How do you grip a surface that is greasy and charged at once? Our target is phosphoenolpyruvate synthase from a Chloroflexota bacterium, and this site mixes leucines and aromatic rings with lysine, arginine and polar loops. A binder has to cover the hydrocarbon without stranding the charges. Every structure and binding effect here is computed, and none is measured.

Here is the target: MQVAWLGEPESFDEALVGGKTASLGRLATSFRVPPGFCVDASAFDRLRPALKGDAGARAQLRELVAASYADLASRVGEAEPRVAVRSSAIGEDAADASFAGQHETVLDVGGVEAVIDALLECWRSVSSERATAYRRERGITATPRIAVLVQLCDRFGCDYSRQLHGAQE

And here is our starting binder, a helical miniprotein of 80 residues: NEDDDDDDDEIEEAIEIFMQVFNYNIESNDEEQIRKVYEEAKEELDDREDLKIALKSALQRAEENGYDNLARLLKEFMAD

Predicted complex (target, then binder):
Amino acid sequence: MQVAWLGEPESFDEALVGGKTASLGRLATSFRVPPGFCVDASAFDRLRPALKGDAGARAQLRELVAASYADLASRVGEAEPRVAVRSSAIGEDAADASFAGQHETVLDVGGVEAVIDALLECWRSVSSERATAYRRERGITATPRIAVLVQLCDRFGCDYSRQLHGAQE
Amino acid sequence: NEDDDDDDDEIEEAIEIFMQVFNYNIESNDEEQIRKVYEEAKEELDDREDLKIALKSALQRAEENGYDNLARLLKEFMAD
Repeated sequence: MQVAWLGEPESFDEALVGGKTASLGRLATSFRVPPGFCVDASAFDRLRPALKGDAGARAQLRELVAASYADLASRVGEAEPRVAVRSSAIGEDAADASFAGQHETVLDVGGVEAVIDALLECWRSVSSERATAYRRERGITATPRIAVLVQLCDRFGCDYSRQLHGAQE
Repeated sequence: NEDDDDDDDEIEEAIEIFMQVFNYNIESNDEEQIRKVYEEAKEELDDREDLKIALKSALQRAEENGYDNLARLLKEFMAD
């Protein structure tokens, strides 16, 4: 639809939620994972005018995020859960998400307005000069699509990228 | 030069995913569940060093919470 919860069947559709979300969503059927919801590619397609200041799209985005974030808060029993807001790469861009602008993560975010800002940052990165040049160099002509996963941070944080690189010492 | 560097993003993503899952499952102190996560991670992470990275944070958390049997199990996985 427009939001897919990890572990629900909607979170398995890689074409809408991207590879990261789909992997976590399938794992959530068998294992405990930090709860989260994905703002999928169909929401991006419809609401991307919010990046250019379209007030109607911005209001609809706020409604979508506020409802989903409130549901997350209810599920985890916290009024303003701390979340990571993470790009989930889709299609041809998935193999090289860093250059395609689909490798953004904003950590330790709390509150609806901060989640919206982080989500817009993930969306904005898809249209960056670097991402545009990458797609041009590869001959990719399809309109870019992106999914964004909003997922609970645990007490020890959720900067797994820093932990990954630090652990390789 | 070479375009094969793209595979590194997919490998790092898989490591991060399993790091999350291992960490989140420590709180239940459930050896059977952690063992099942390990078997799944082995199927997705061929490289022993990648698998050890995914386990490292969970081992530290198990030790900090005094889950001795679980910490021993995770050490066995890392030495495997």

Its second helix makes most of the contacts. Each round mutates the reference, meaning the best design so far.

## Round 1

We begin with E13K, I17L and F18Q, whose original side chains rest on target K20, L24 and L27, respectively. Judged against the reference, the trio confers greatly diminished predicted binding. L17 spreads across target S23, L24 and L27, but K13 has no steady partner and Q18 only grazes that last leucine. Facing a lysine with a lysine probably hurts, as may losing the phenyl ring.

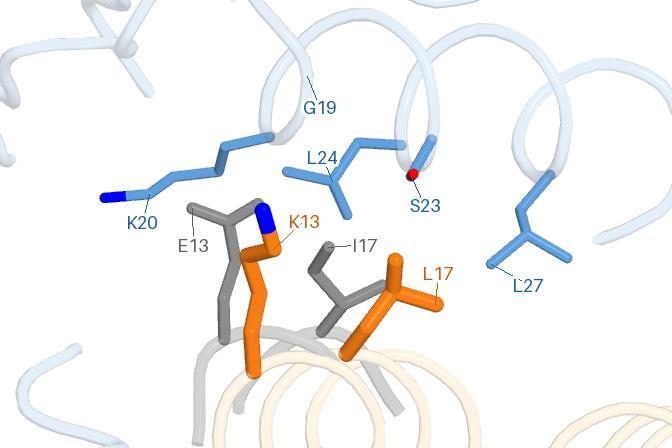
I17L and E13K near target K20, S23, L24 and L27, with old side chains gray, new ones orange and target residues blue. These views use one predicted model apiece and draw its polar contacts as dashes; only those that persist from model to model count as bonds in the text.

## Round 2

Next come E13D, E16Q, Y24I and V37I. E13 touches target K20, while E16 pairs with target R86 and touches Y160. Y24 lies along target R32, V33 and P34, with a backbone hydrogen bond to R32, and V37 meets target F31.

The predicted change in binding is an increase, and all four carry forward. D13 makes a salt bridge to target K20 and a hydrogen bond to H103. Q16 gives up its salt bridge but touches target Y160 and L164, and both isoleucines keep their predecessors' packing partners. The shorter acid may fit better, though no mutation is tested alone.

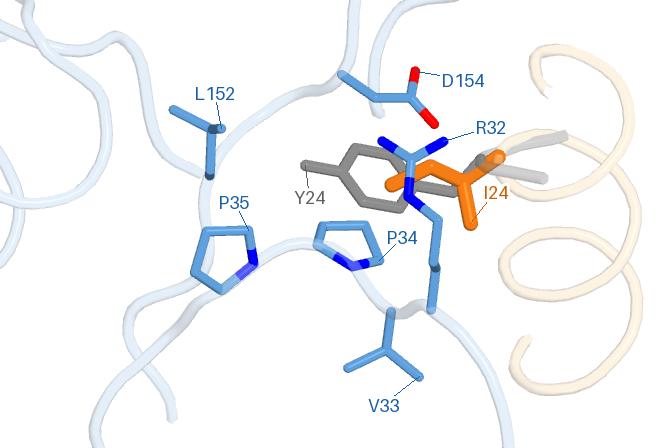
Y24I beside target R32, V33 and P34.

## Round 3

Now we try D9E, Q16F and I24M. D9 hydrogen-bonds to target S98, Q16 touches target Y160 and L164, and I24 covers target R32 to P34. If you make these mutations, predicted binding goes down. E9 keeps one bond to target S98 but loses the one to its backbone, perhaps through being too long. F16 meets target R86, G157 and Y160, and M24 keeps the same partners.

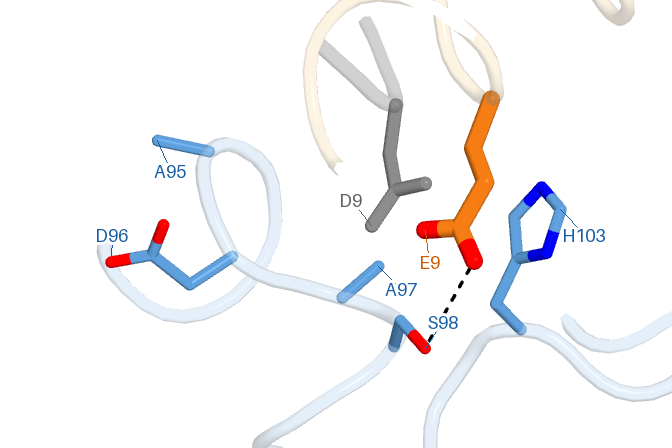
D9E near target S98 and H103.

## Round 4

This round combines V21H, E27D, R61G and Y67H. V21 touches target F31, E27 pairs with target R32 and R155, R61 rests on target F156, and Y67 has no steady partner. Following these mutations, the binder is expected to bind far less tightly. No reliable pose emerges, so we can only suspect that histidine is awkward in the valine's place, or that glycine weakens the fourth helix.

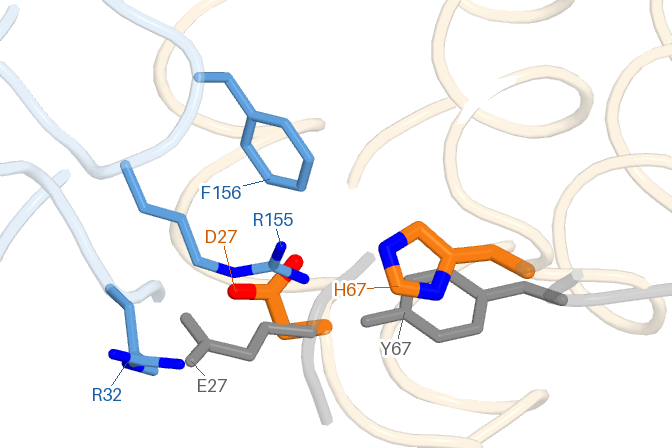
E27D and Y67H laid onto the earlier design's pose, with target R32, R155 and F156.

## Round 5

Consider D3Y, D7T and I37L. D3 makes no steady contact, D7 sits near the like charge of target D96, and I37 touches target F31. Modelled binding under these mutations is improved, and this becomes the reference. Y3 remains unengaged, T7 brushes target A95, and L37 stays on target F31. Relief of charge repulsion is plausible, but the contacts alone do not explain the gain.

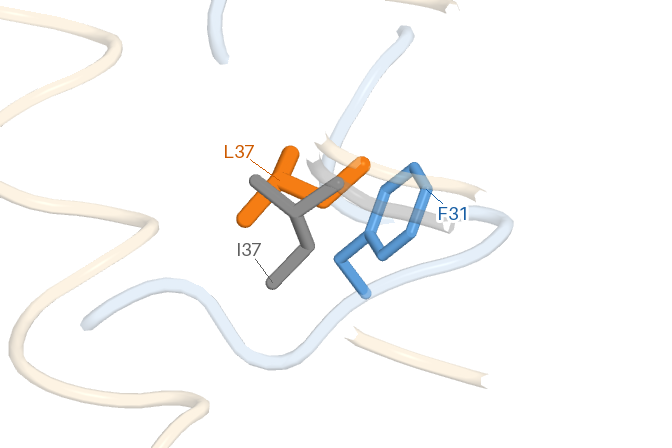
I37L beside target F31.

## Round 6

Here we have E12A, I15L, N23I and R61N. E12 and I15 lack steady partners, while N23 touches target Y160 and R61 touches target F156. Against the reference, the set confers diminished predicted binding. I23 reaches both rings, N61 hardly reaches target F156, and L15 skims target L164. The binder shifts and its D9 leaves target S98, which may outweigh the added packing.

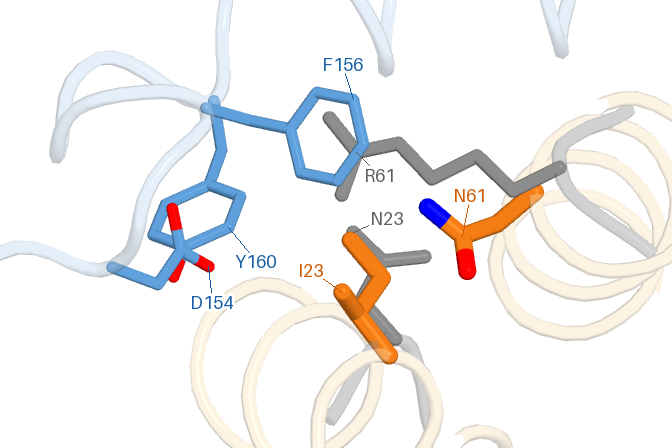
N23I and R61N near target F156 and Y160.

## Round 7

Take E10D, M19F and V21H. E10 lies on target A94 and A95, M19 on target Y160, and V21 lightly touches several target residues, including L24, L27 and F31. The computed change in binding is a large decrease. The model cannot place this variant with confidence. Histidine may be too bulky or polar for the valine's largely hydrophobic surroundings, though its companions could also be responsible.

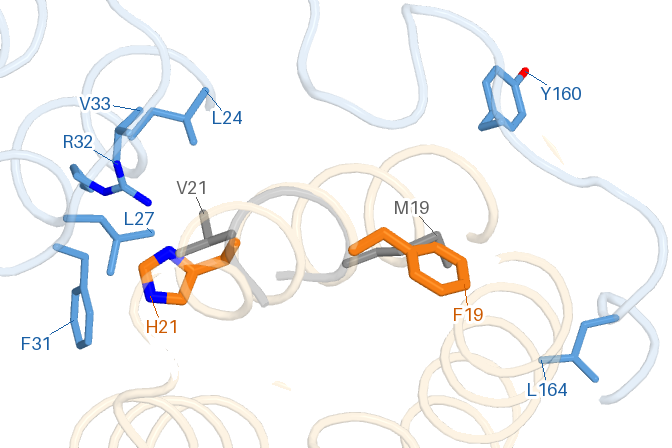
V21H and M19F near target L24, L27, F31 and Y160.

## Round 8

We turn to Q16Y, N25K and R61Y. Q16 touches target Y160 and S161, N25 hydrogen-bonds to the backbone of target R32, and R61 lies on target F156. Make these three mutations, and predicted binding drops steeply. There is no trustworthy pose to inspect. One possible cost is exchanging a hydrogen-bonding amide for a positive charge beside an arginine.

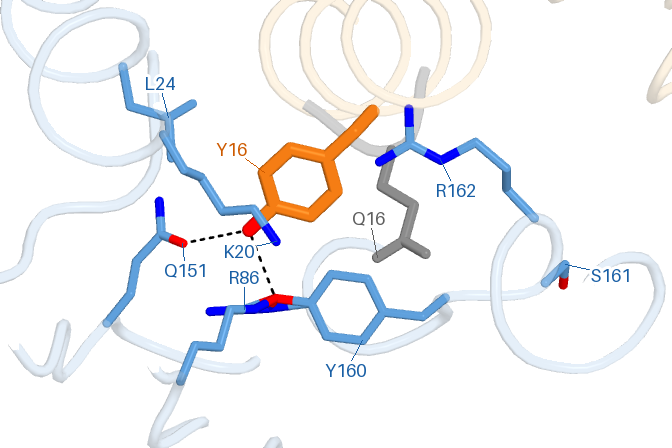
Q16Y near target R86, Y160 and S161.

## Round 9

Now come F18L, N25S and L37Y, at positions touching target L27, R32 and F31, respectively. Following this exchange, the binder is predicted to hold on much less tightly. Y37 reaches target L27 as well as F31, but L18 loses steady contact and S25 loses the backbone hydrogen bond. The pose shifts, perhaps because the two smaller side chains cannot span their gaps.

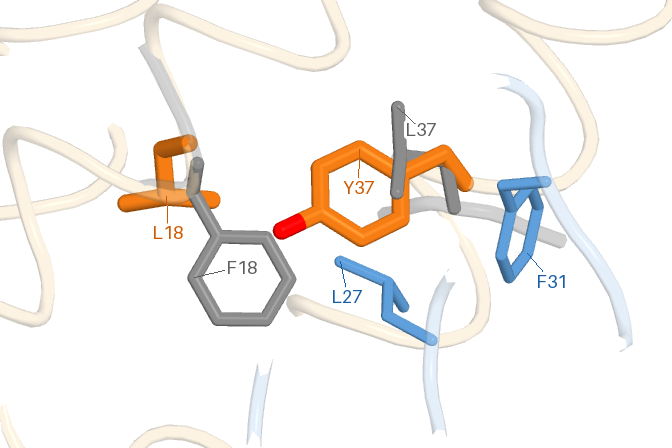
L37Y and F18L beside target L27 and F31.

## Round 10

Our mutations are E10V, V21A, E27Y and Q33L. E10 touches target A94 and A95, V21 grazes the patch around target L27, E27 pairs with target R155, and Q33 hydrogen-bonds to the backbone of target S30. Expected binding is severely impaired. In a shifted pose, V10 disengages, A21 makes only faint contact, Y27 meets target H165, and L33 just packs against target F31. Losing the salt bridge and hydrogen bond probably contributes.

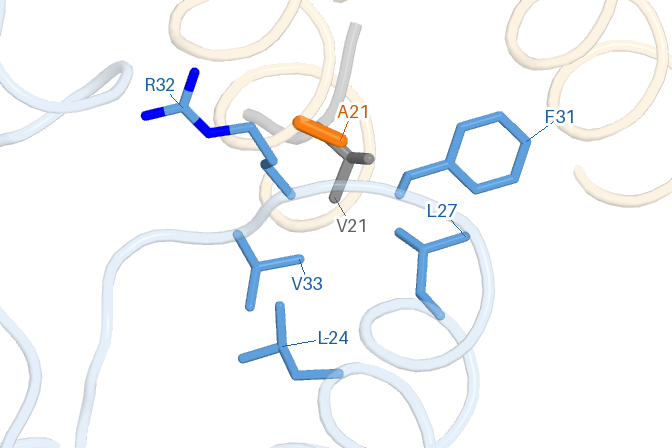
V21A near target L24, L27 and F31.

## Round 11

Next are D8Y, D13E, L37V and D50E. D8 brushes target A95, D13 bonds to target K20 and H103, L37 touches target F31, and D50 has no steady partner. Relative to the reference, they confer much weaker predicted binding. V37 keeps its contact, while Y8 and E50 have none. E13 still touches target K20 but loses both polar bonds, and binder D9 leaves target S98. As in round 2, one methylene seems to matter at position 13.

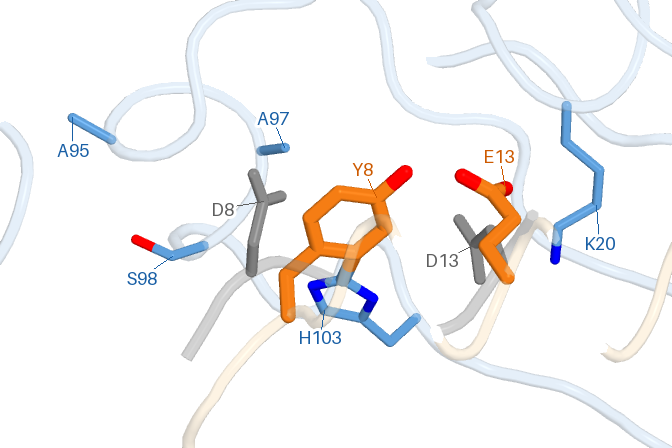
D13E and D8Y near target K20, A95 and H103.

## Round 12

Try I17L, M19Y and V21E. I17 rests on target K20 and L24, M19 on target Y160, and V21 sits loosely by target L24, L27 and F31. The prediction for binding is a sharp decrease. No dependable pose results, but a carboxylate among those hydrophobic residues would plausibly shed water without finding a good partner.

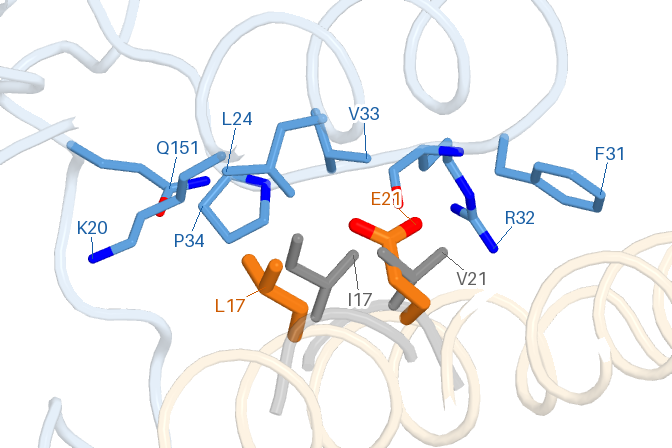
I17L and V21E near target K20, L24 and F31.

## Round 13

This time it is E10M, E12D and R61W. E10 touches target A94 and A95, E12 has no steady contact, and R61 touches target F156. If you introduce these, computed binding falls. W61 covers target R155 and F156, but M10 and D12 are unengaged, and binder D9 loses target S98 as the pose shifts. Extra coverage at one end apparently fails to repay losses at the other.

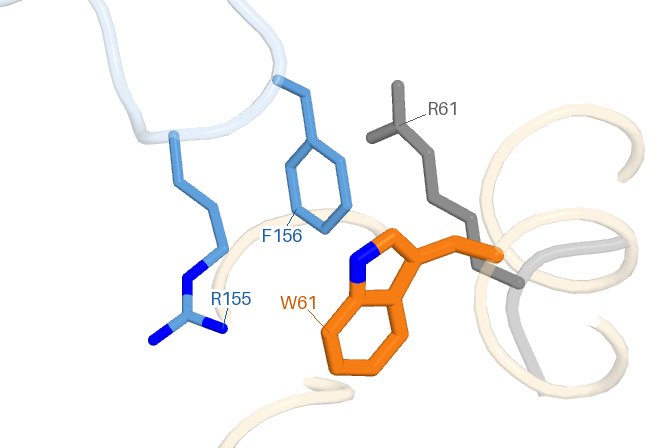
R61W beside target R155 and F156.

## Round 14

Here are E12Q, Q16S, I17M and E27P. E12 is unengaged, Q16 touches target Y160 and S161, I17 touches target K20 and L24, and E27 pairs with target R155. With these in place, the binder is expected to bind far more weakly. Its placement is uncertain. Proline is a reasonable suspect, since it removes the charge and can disrupt the helix.

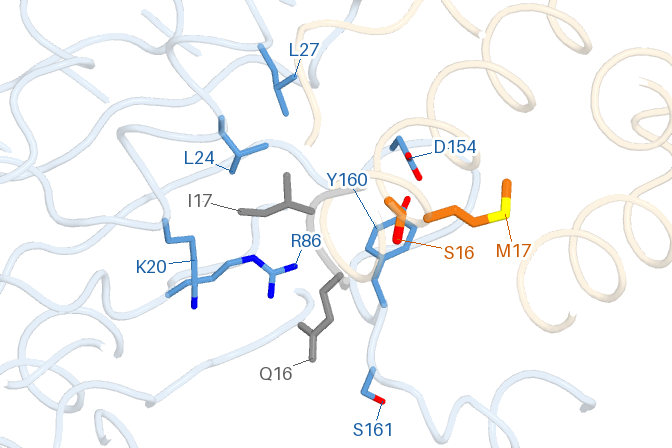
I17M and Q16S laid onto the earlier design's pose, near target K20, L24 and Y160.

## Round 15

We move to D13Q, Q16E, N23K and I24G. D13 bonds to target K20 and H103, Q16 and N23 touch target Y160, and I24 lies on target R32 and P34. Predicted binding under this set is badly impaired. The model finds no convincing arrangement. Glutamine cannot make the salt bridge and glycine has no side chain to pack, so either could contribute.

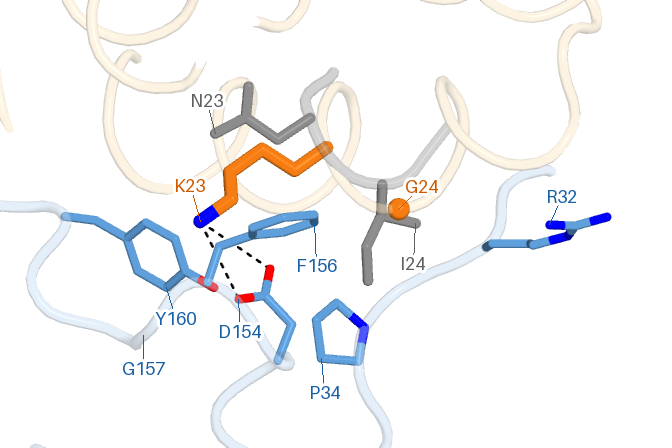
N23K and I24G near target R32, P34 and Y160.

## Round 16

Now take I15Y, Q16E and E40L. I15 has no steady partner, Q16 touches target Y160 and S161, and E40 touches target F31. Compared with the reference, they confer reduced predicted binding. Y15 gains target R162 and E16 adds a salt bridge to target K20, yet L40 scarcely reaches target F31 and binder F18 loses target L27. Poorer hydrophobic packing there may outweigh the new contacts.

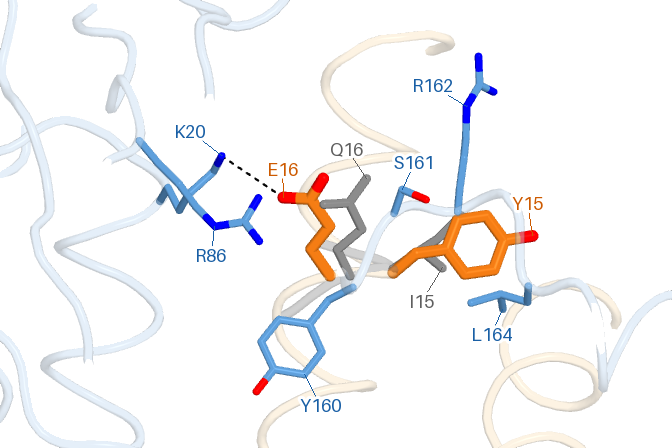
Q16E and I15Y near target K20, Y160 and R162.

## Round 17

Consider D8V, D9Q and E27W. D8 skims target A95, D9 hydrogen-bonds to the backbone of target A97 and S98 and to the serine side chain, and E27 pairs with target R155. The modelled effect on binding is a large decrease. The binder shifts, Q9 keeps only target H103, and neither V8 nor W27 finds a steady partner. Both ends of the helix seem to lose their polar attachments.

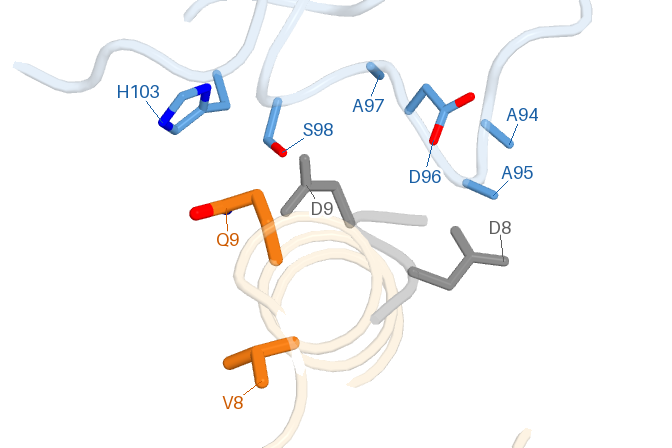
D9Q and D8V near target A95, A97, S98 and H103.

## Round 18

Here we test D9E, I17Y and M19L. D9 bonds to target A97 and S98, I17 touches target K20 and L24, and M19 touches target Y160. Make these mutations, and predicted binding goes far down. E9 keeps the hydrogen bonds but loses target H103, Y17 adds target L27 and a hydrogen bond to S23, and L19 adds target Q163. These contacts do not readily explain the loss.

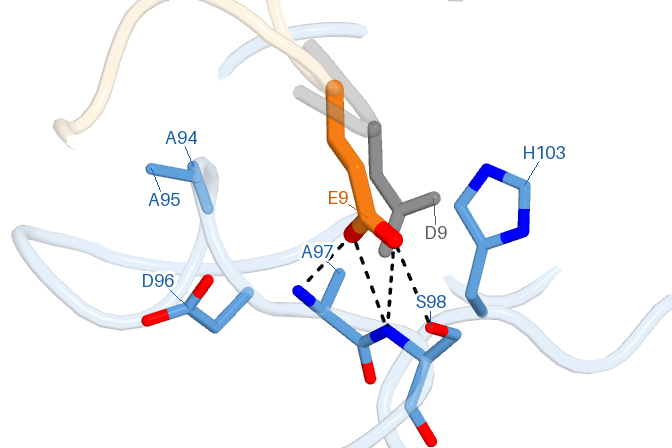
D9E near target D96, A97 and S98.

## What this site asks for

The best design comes from round 5, and carries D3Y, D7T, E13D, E16Q, Y24I and V37L relative to the start. It has a confidently modelled interface and is predicted to bind better than the starting design.

Its sequence is: NEYDDDTDDEIEDAIQIFMQVFNINIESNDEEQIRKLYEEAKEELDDREDLKIALKSALQRAEENGYDNLARLLKEFMAD

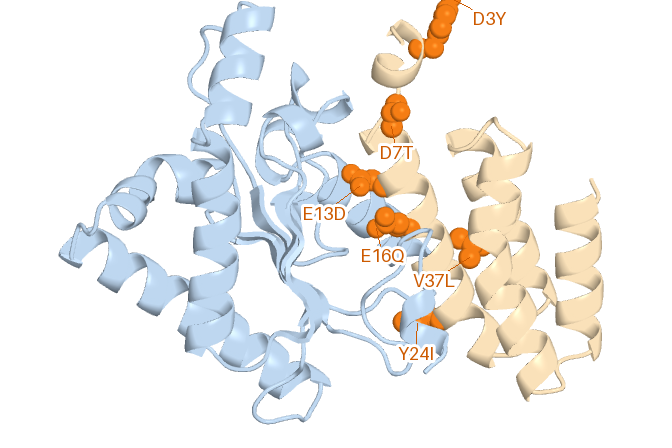
The final complex, with target pale blue, binder pale orange and side chains that differ from the start as orange spheres.

Since mutations always come in groups, preferences at single positions are inferences. The predictions favor short acids early in the second helix: D9 for the target's A97 and S98 loop, and D13 for target K20 and H103. Beside them, E10 rests on target A94 and A95.

Further along, they favor hydrophobic side chains, with I17 on target L24, F18 on target L27, a compact V21 nearby, and I24 on target R32 and P34. Binder Q16, M19, Q20 and N23 surround target Y160. At the far end, the amide of N25 bonds to the backbone of target R32, and the acid of E27 pairs with target R155. The other helices supply Q33, L37 and E40 around target F31, and R61 on target F156.

The predictions argue against lengthening or neutralizing the two aspartates, placing positive charge opposite target K20 or R32, putting histidine or glutamate at binder position 21, and introducing glycine or proline into the contacting helices. Larger aromatic side chains often add contacts here, yet the variants carrying them at the interface are predicted to bind less well.